# Substitutions in a minibinder against biotin synthase

The target was biotin synthase from *Aristophania vespae*, possibly a single domain of it.

Target sequence: MTRPLLYFAHGWSYDQSFWQPVIKNLAEFSCHYEEAGYFGASPSCKLPQSPYIAIGHSAGVMNLLKRDLSRCVGLISFNGFARFSSDISYPEGITARVLERMMTKLSQNPEDVISSFRRLCGEDPPALPAHFNQERLIAGLQHLIDEDARLSLLGWDKLLVNIVGSTDPLLPSQKGLQHPCSLQEIWQGGHLLPQTHSTRAARLIRDIANDL

Starting minibinder, 93 residues: SEKDLEKLAEKFLKKFLKNPEKFQEALEELFEQPDFSEREFAKVLRSIAKQAKKWNLNSPAARKIASALIKLYRKYRRRFGRRRRRRRRDDDD

Backbone model:
Amino acid sequence: MTRPLLYFAHGWSYDQSFWQPVIKNLAEFSCHYEEAGYFGASPSCKLPQSPYIAIGHSAGVMNLLKRDLSRCVGLISFNGFARFSSDISYPEGITARVLERMMTKLSQNPEDVISSFRRLCGEDPPALPAHFNQERLIAGLQHLIDEDARLSLLGWDKLLVNIVGSTDPLLPSQKGLQHPCSLQEIWQGGHLLPQTHSTRAARLIRDIANDL
Amino acid sequence: SEKDLEKLAEKFLKKFLKNPEKFQEALEELFEQPDFSEREFAKVLRSIAKQAKKWNLNSPAARKIASALIKLYRKYRRRFGRRRRRRRRDDDD
Repeated sequence: MTRPLLYFAHGWSYDQSFWQPVIKNLAEFSCHYEEAGYFGASPSCKLPQSPYIAIGHSAGVMNLLKRDLSRCVGLISFNGFARFSSDISYPEGITARVLERMMTKLSQNPEDVISSFRRLCGEDPPALPAHFNQERLIAGLQHLIDEDARLSLLGWDKLLVNIVGSTDPLLPSQKGLQHPCSLQEIWQGGHLLPQTHSTRAARLIRDIANDL
Repeated sequence: SEKDLEKLAEKFLKKFLKNPEKFQEALEELFEQPDFSEREFAKVLRSIAKQAKKWNLNSPAARKIASALIKLYRKYRRRFGRRRRRRRRDDDD
């Protein structure tokens, strides 16, 4: 049986390098990466044309759920969500005003915004990129305000593995994705599980890929 | 069958459009039936979500449906969790 490809989708404020600690233990796989272009790299979101497992972190999961995943054979979520901002239908989300304030600060001082956000995620000290694409970073925050992948999530009918951090400050009340068929695990950690638990994450991905 | 699930999903969505409160109540009555399995629960929720996307409802309506389905999933998931925990305990003997 041919081994599936792996497609990785990073979250806001990160880039494809987010996955480096994980992929060190996945050398037997063909790894492909989404790139939002937040920090100078050329953007890329071309999904594989062969069967693949999608692996998302944070907003990367919401973004994946909105794509045409017809060739995806399984979805693995680390710290993922299907909606981020609050409204009457989702009162537990982050208010749009908080995100709009971040957008204003990004246009003035992207270094401070990214540093503060990465520290909130648990990156201490935050590694600061050399270059900031303010337009793309602002668009990413607007996407967090506007987008809602909850119907896409609920309609998902393939393997879904949902990994949640017990101390994740961004998703404490949501416990990750809410799906009837998900295999859910709670790991002792925060919002950056693929980095803080990279060996465990790689083992999980390998086990899932070998079981398909 | 898949066609039966689509017809059922359309029925529940029509109830939502007429009266959203009755939509959630009707689904709760279905899920409370003693013979209703976790697998059937998942299939019904998934079918409603797929059909709602197909109808391309406006953003507020789509978000209300999503919220209602998630609330039902959370409620029903806790009940299946209890049943699985009891079966596990019995199996460990």

The target's site combined two helical leucines, Leu151 and Leu154, with loops bearing acidic residues such as Asp87 and Asp157. The binder faced it with helices 3 and 4. All structures and binding outcomes here were computed rather than measured. Each step began from the best design so far and was compared with it.

## Step 1: K53V

With K53V, predicted binding improved. In helix 3, Lys53 had hydrogen-bonded to target Ser152, whereas valine rested against target Leu151. A compact nonpolar side chain probably suited that leucine better. The substitution was carried forward.

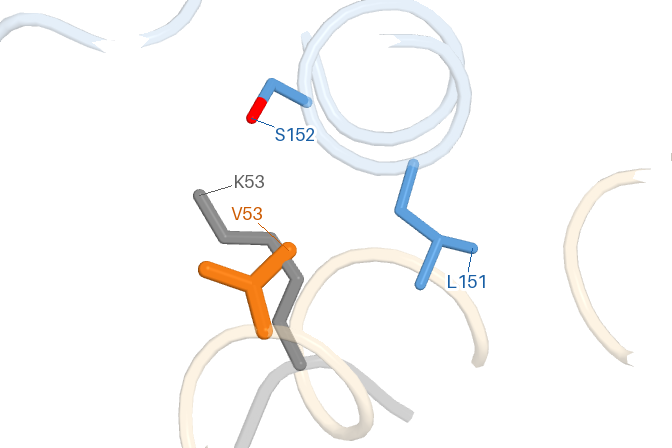
K53V beside target Leu151 and Ser152, with the old side chain gray, the new one orange and target residues blue. Only one of the repeated predictions is pictured each time, with dashes for its possible hydrogen bonds; a bond that most other predictions lack is treated as absent in the text.

## Step 2: R77H

R77H was evaluated, and the prediction was neutral. Arg77 in helix 4 had only grazed target Gln178, and histidine made no lasting contact, so apparently little was at stake. The substitution was not kept.

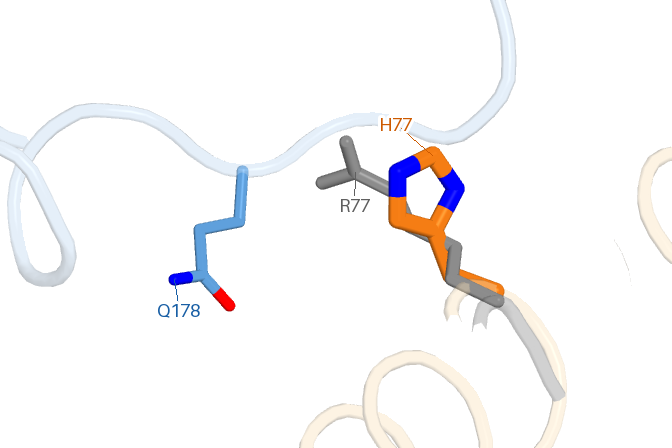
R77H beside target Gln178.

## Step 3: V53N+I65V+A66D+R77Y

For the V53N+I65V+A66D+R77Y variant, modelled binding was far worse, and the binder could not be placed reliably. Its Val53, Ile65 and Ala66 had all touched target Leu151, while position 77 was peripheral. Bringing an amide and a charge against that leucine was a plausible cause.

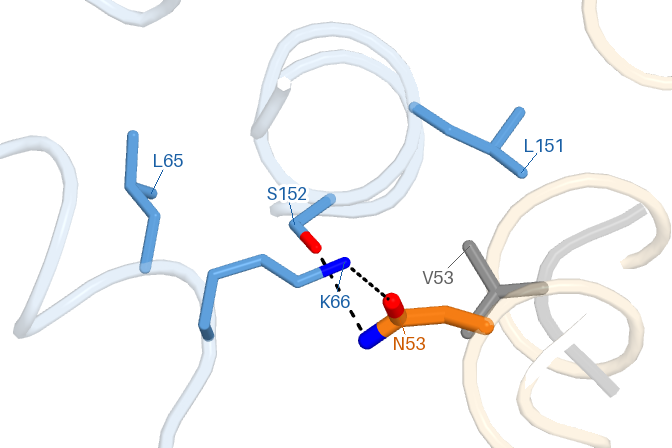
V53N near target Leu151 and Ser152.

## Step 4: A62H+S67L+L69M

According to the model, A62H+S67L+L69M greatly decreased binding and left the arrangement uncertain. Along helix 4, Ala62 had skimmed target Leu151, Ser67 had hydrogen-bonded to the backbone of target Ser89, and Leu69 had met target Leu154. Added bulk or the missing hydroxyl may have spoiled the fit.

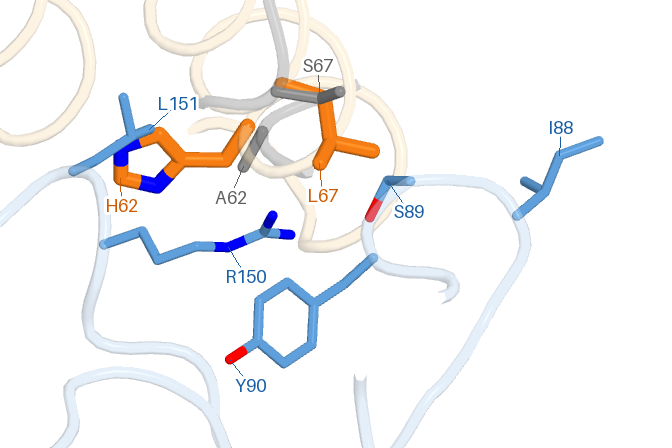
S67L and A62H overlaid on the earlier pose, near target Ser89 and Leu151.

## Step 5: A49F+V53T+R63Y+S67E

With A49F+V53T+R63Y+S67E, expected binding was severely compromised, and no dependable complex emerged. Phenylalanine may have crowded the target leucines that Ala49 had touched, while Thr53 added polarity nearby. Tyrosine could not reproduce Arg63's salt bridge to target Asp87, and glutamate replaced the small serine beside target Ser89.

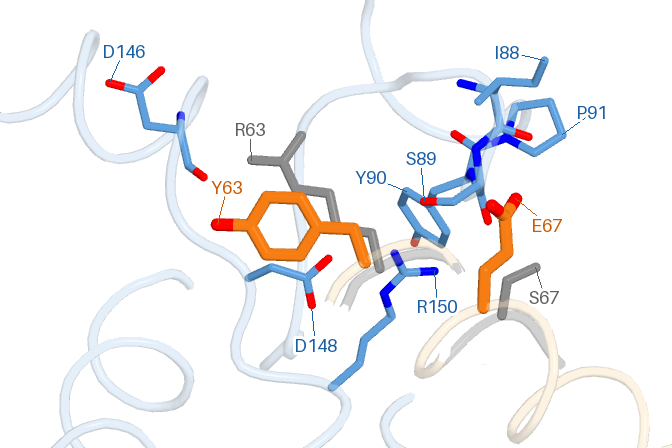
R63Y and S67E overlaid on the earlier pose, near target Ser89, Asp146 and Asp148.

## Step 6: R63Q

R63Q was assessed alone, and the prediction was unfavorable. Despite the nearby positive charge of target Arg83, Arg63 in helix 4 had paired with target Asp87 and hydrogen-bonded to the backbone of target Asp146. Glutamine made only glancing contacts, and binder Ile70 lost touch with target Leu154. Arginine's charge and reach probably both mattered.

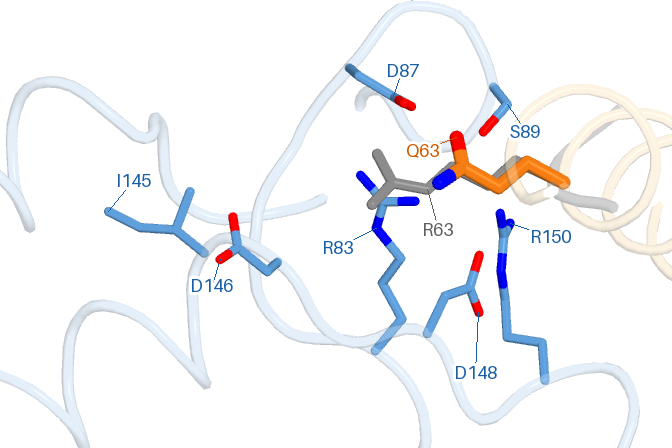
R63Q among target Arg83, Asp87 and Asp146.

## Step 7: E25K+R46Q+Y73M+R77H

The E25K+R46Q+Y73M+R77H variant was predicted to bind better. In helix 3, Gln46 stayed against target Asp157 and gained a hydrogen bond to the backbone of target Trp156. In helix 4, Met73 retained tyrosine's packing along target Gln178, His179 and Pro180, but not its hydrogen bond to the backbone there. Lys25 and His77 made no stable contact, and Ile70 parted from target Leu154. The new bond may have offset these losses, though no substitution could be credited individually. All four were carried forward.

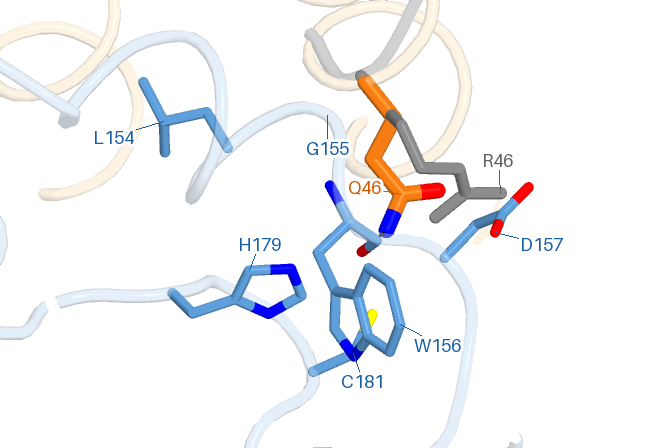
R46Q beside target Gly155, Trp156 and Asp157.

## Step 8: S47F+R63Q+I70Q

In the model, S47F+R63Q+I70Q sharply decreased binding. Gln63 and Gln70 hydrogen-bonded to target Arg83 and Arg150, respectively, while position 47 remained off the interface. These bonds apparently could not make up for losing the salt bridge to target Asp87 and the nonpolar character of binder Ile70.

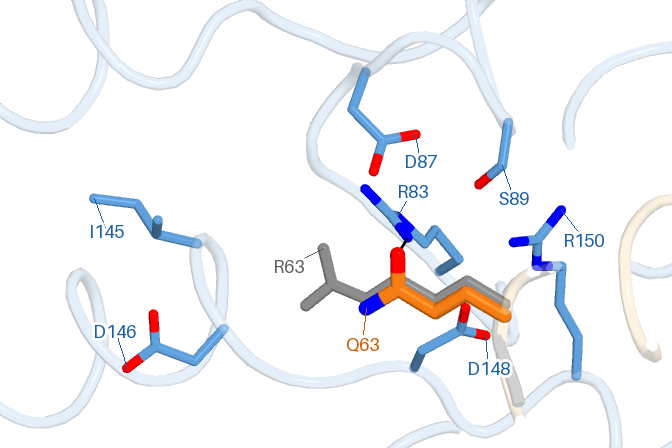
R63Q near target Arg83, Asp87 and Arg150.

## Step 9: K50Y+R63K+R74N

With K50Y+R63K+R74N, predicted binding suffered badly. Tyr50 in helix 3 and Asn74 in helix 4 gave up salt bridges to target Asp157 and Glu92, respectively. Lys63 still paired with target Asp87 but missed the backbone of target Asp146. Poorer pairing with the acidic residues was the likely cost.

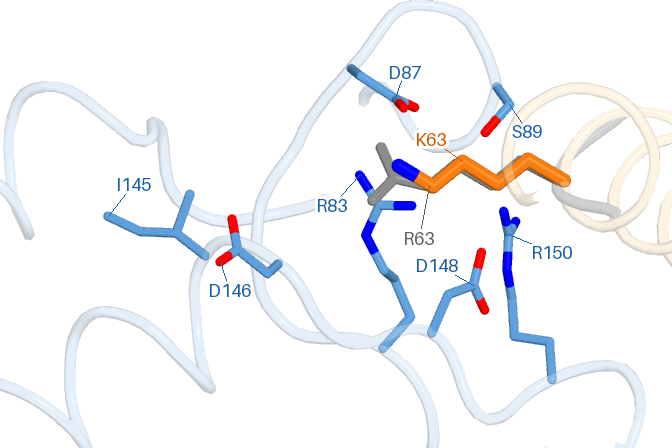
R63K among target Arg83, Asp87 and Asp148.

## Step 10: L57S+R63K+A66V+R74E

L57S+R63K+A66V+R74E received a strongly unfavorable prediction, and the binder shifted. Lys63 disengaged, and Glu74 lost the bridge to target Glu92, which it might repel. Val66 still touched target Leu151, but binder Ala49 and Ile65 no longer did, perhaps because valine needed more room. Binder loop position 57 stayed clear of the target.

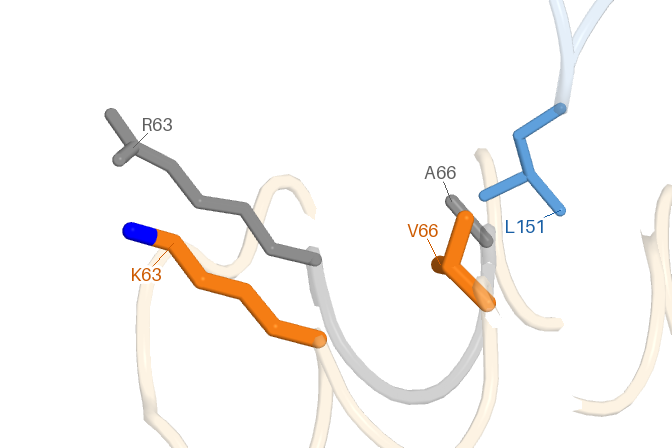
R63K and A66V near target Leu151, with the old binder overlaid on the new pose.

## Step 11: L69I

For the L69I variant, computed binding was far worse. Both side chains lay against target Leu154, so the contacts did not explain the drop. Isoleucine branches closer to the backbone, which may have suited helix 4 or its packing poorly.

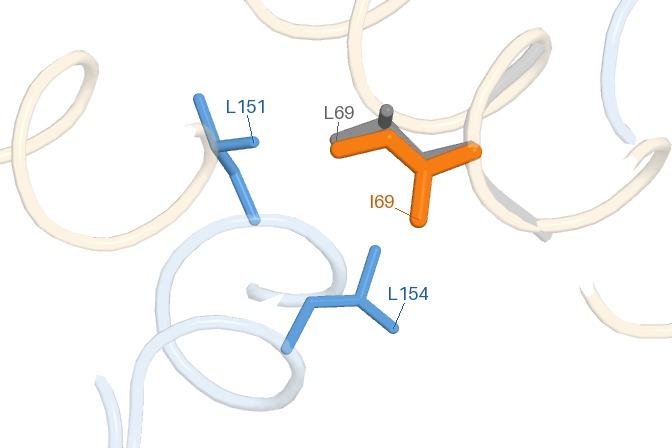
L69I beside target Leu151 and Leu154.

## Step 12: K50R+A62L+I65R+I70V

According to the model, K50R+A62L+I65R+I70V greatly weakened binding, leaving no trustworthy placement. Arg50 preserved a charge, Leu62 added bulk, and Val70 shortened a side chain that had met target Arg150. The likeliest problem was Arg65, a charge where isoleucine had covered target Leu151, though its effect was not isolated.

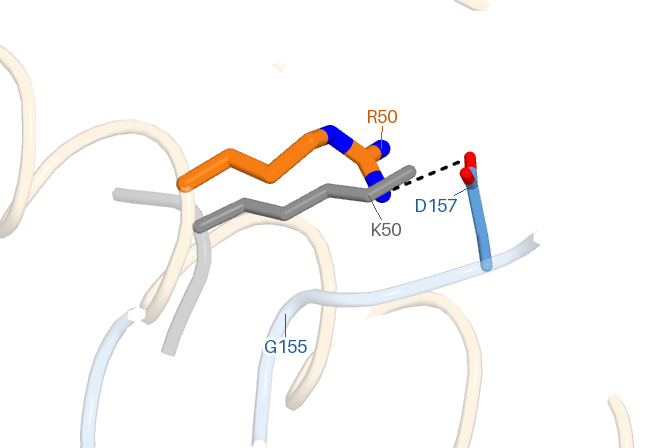
K50R beside target Gly155 and Asp157.

## Step 13: V53Y+A62M+I65V

With V53Y+A62M+I65V, expected binding was heavily compromised, and the binder's position was unresolved. All three original residues had bordered target Leu151. Enlarging two and trimming the third probably disrupted the fit, suggesting that hydrophobicity without a matching shape was insufficient.

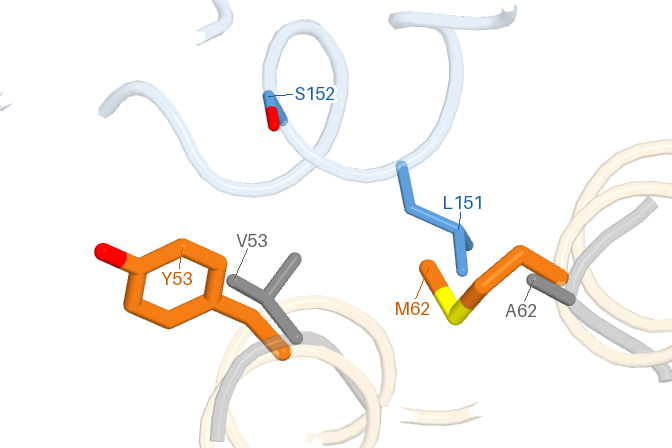
V53Y and A62M overlaid on the earlier pose, near target Leu151 and Ser152.

## Step 14: A49M+A62Y+I65F+S67D

A49M+A62Y+I65F+S67D was evaluated, and the prediction was very unfavorable, without a credible complex. Three larger side chains may have overfilled the space around target Leu151. Aspartate also lacked the hydroxyl that Ser67 could offer the backbone of target Ser89.

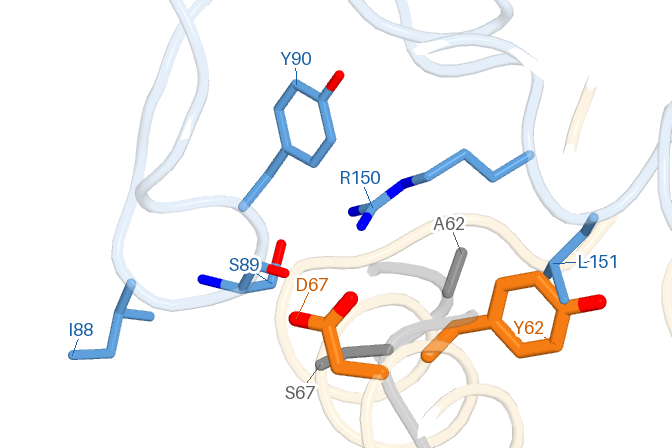
A62Y and S67D overlaid on the earlier pose, near target Ser89 and Leu151.

## Step 15: K50R+R63K+R74A

The K50R+R63K+R74A variant was predicted to bind far worse. Arg50 gained a hydrogen bond to the backbone of target Gly155, but Ala74 abandoned target Glu92 and Gln178. Bonds from binder positions 63 and 67 to the target backbone also disappeared. These losses presumably outweighed the gain.

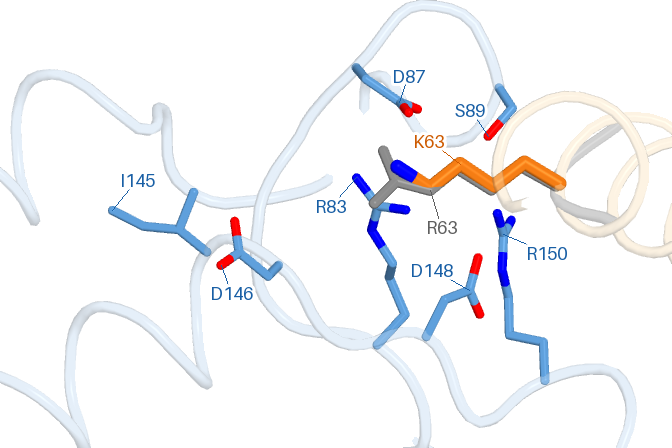
R63K near target Asp87, Ser89 and Asp146.

## Step 16: A49L+I65A+R74Y

In the model, A49L+I65A+R74Y decreased binding steeply, and no reliable arrangement remained. Leu49 could have crowded the target leucines while Ala65 left a gap beside them. Tyr74 also lacked the charge needed to pair with target Glu92.

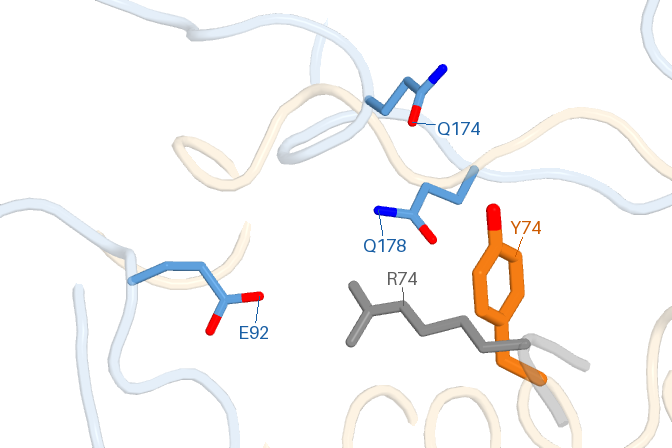
R74Y overlaid on the earlier pose, near target Glu92 and Gln178.

## Step 17: Q46R+K50R+I65L

With Q46R+K50R+I65L, predicted binding improved. Arg50 kept the salt bridge to target Asp157 and added a hydrogen bond to the backbone of target Gly155. The restored Arg46 lay against both residues, giving up glutamine's bond to target Trp156. Leu65 maintained contact with target Leu151, while binder Ala42 left target Pro180. The added bond or a better leucine fit may have helped, but their effects were not separated. All three substitutions were kept.

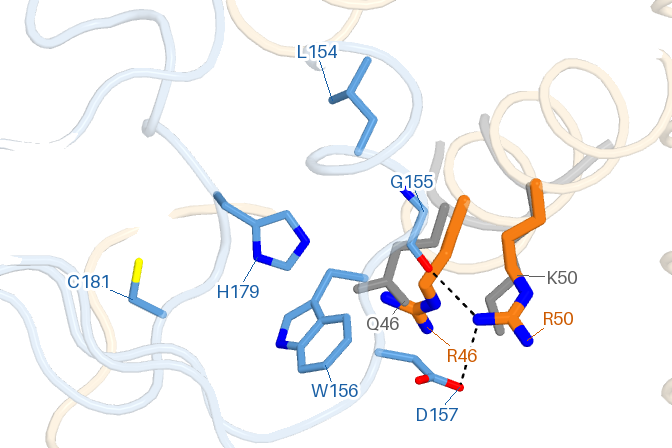
Q46R and K50R beside target Gly155, Trp156 and Asp157.

## Step 18: R50H+A52I+A62V+S67T

R50H+A52I+A62V+S67T drew a strongly unfavorable prediction, with the binder's placement in doubt. Histidine, shorter and mostly uncharged, was unlikely to sustain Arg50's bridge to target Asp157. Branched residues at binder positions 52 and 62 may have crowded target Leu151, as Thr67 may have crowded target Ser89.

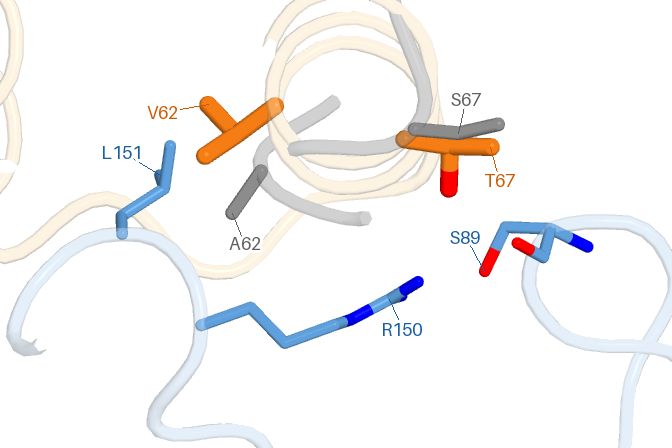
S67T and A62V overlaid on the earlier pose, near target Ser89, Arg150 and Leu151.

## The final design: E25K+K50R+K53V+I65L+Y73M+R77H

The best design overall came from step 17. It was predicted to bind far better than the starting design, and its interface was modelled with confidence.

Final sequence: SEKDLEKLAEKFLKKFLKNPEKFQKALEELFEQPDFSEREFAKVLRSIARQAVKWNLNSPAARKLASALIKLMRKYHRRFGRRRRRRRRDDDD

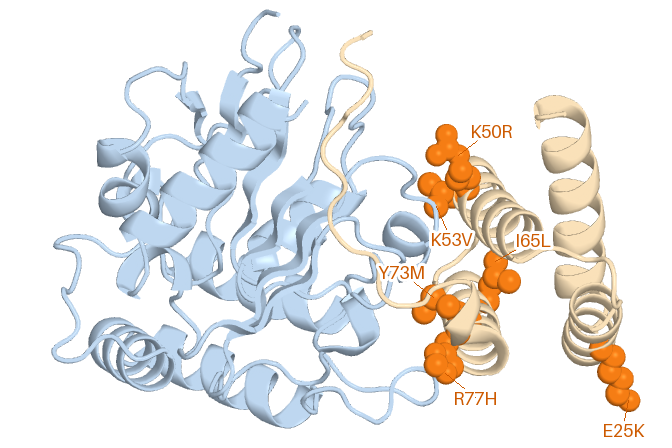
The final complex, with the target pale blue, the binder pale orange and side chains that differ from the start as orange spheres.

## What this target wants from a binder

The predictions favored a closely fitted nonpolar patch over target Leu151 and Leu154, built from binder Ala49, Val53, Leu65, Ala66 and Leu69. Beside it, a small Ser67 met target Ser89, Ile70 met target Arg150, and Met73 met target Gln178.

Around this patch, they favored arginines at binder positions 50, 63 and 74, paired with target Asp157, Asp87 and Glu92, respectively. The evidence was most direct for Arg63, the only one of these changed alone.

The predictions argued against removing those charges or replacing Leu69 with isoleucine. They also disfavored polar groups in the patch and larger residues at binder positions 49, 62, 66 and 67, although those cautions rested on combined substitutions.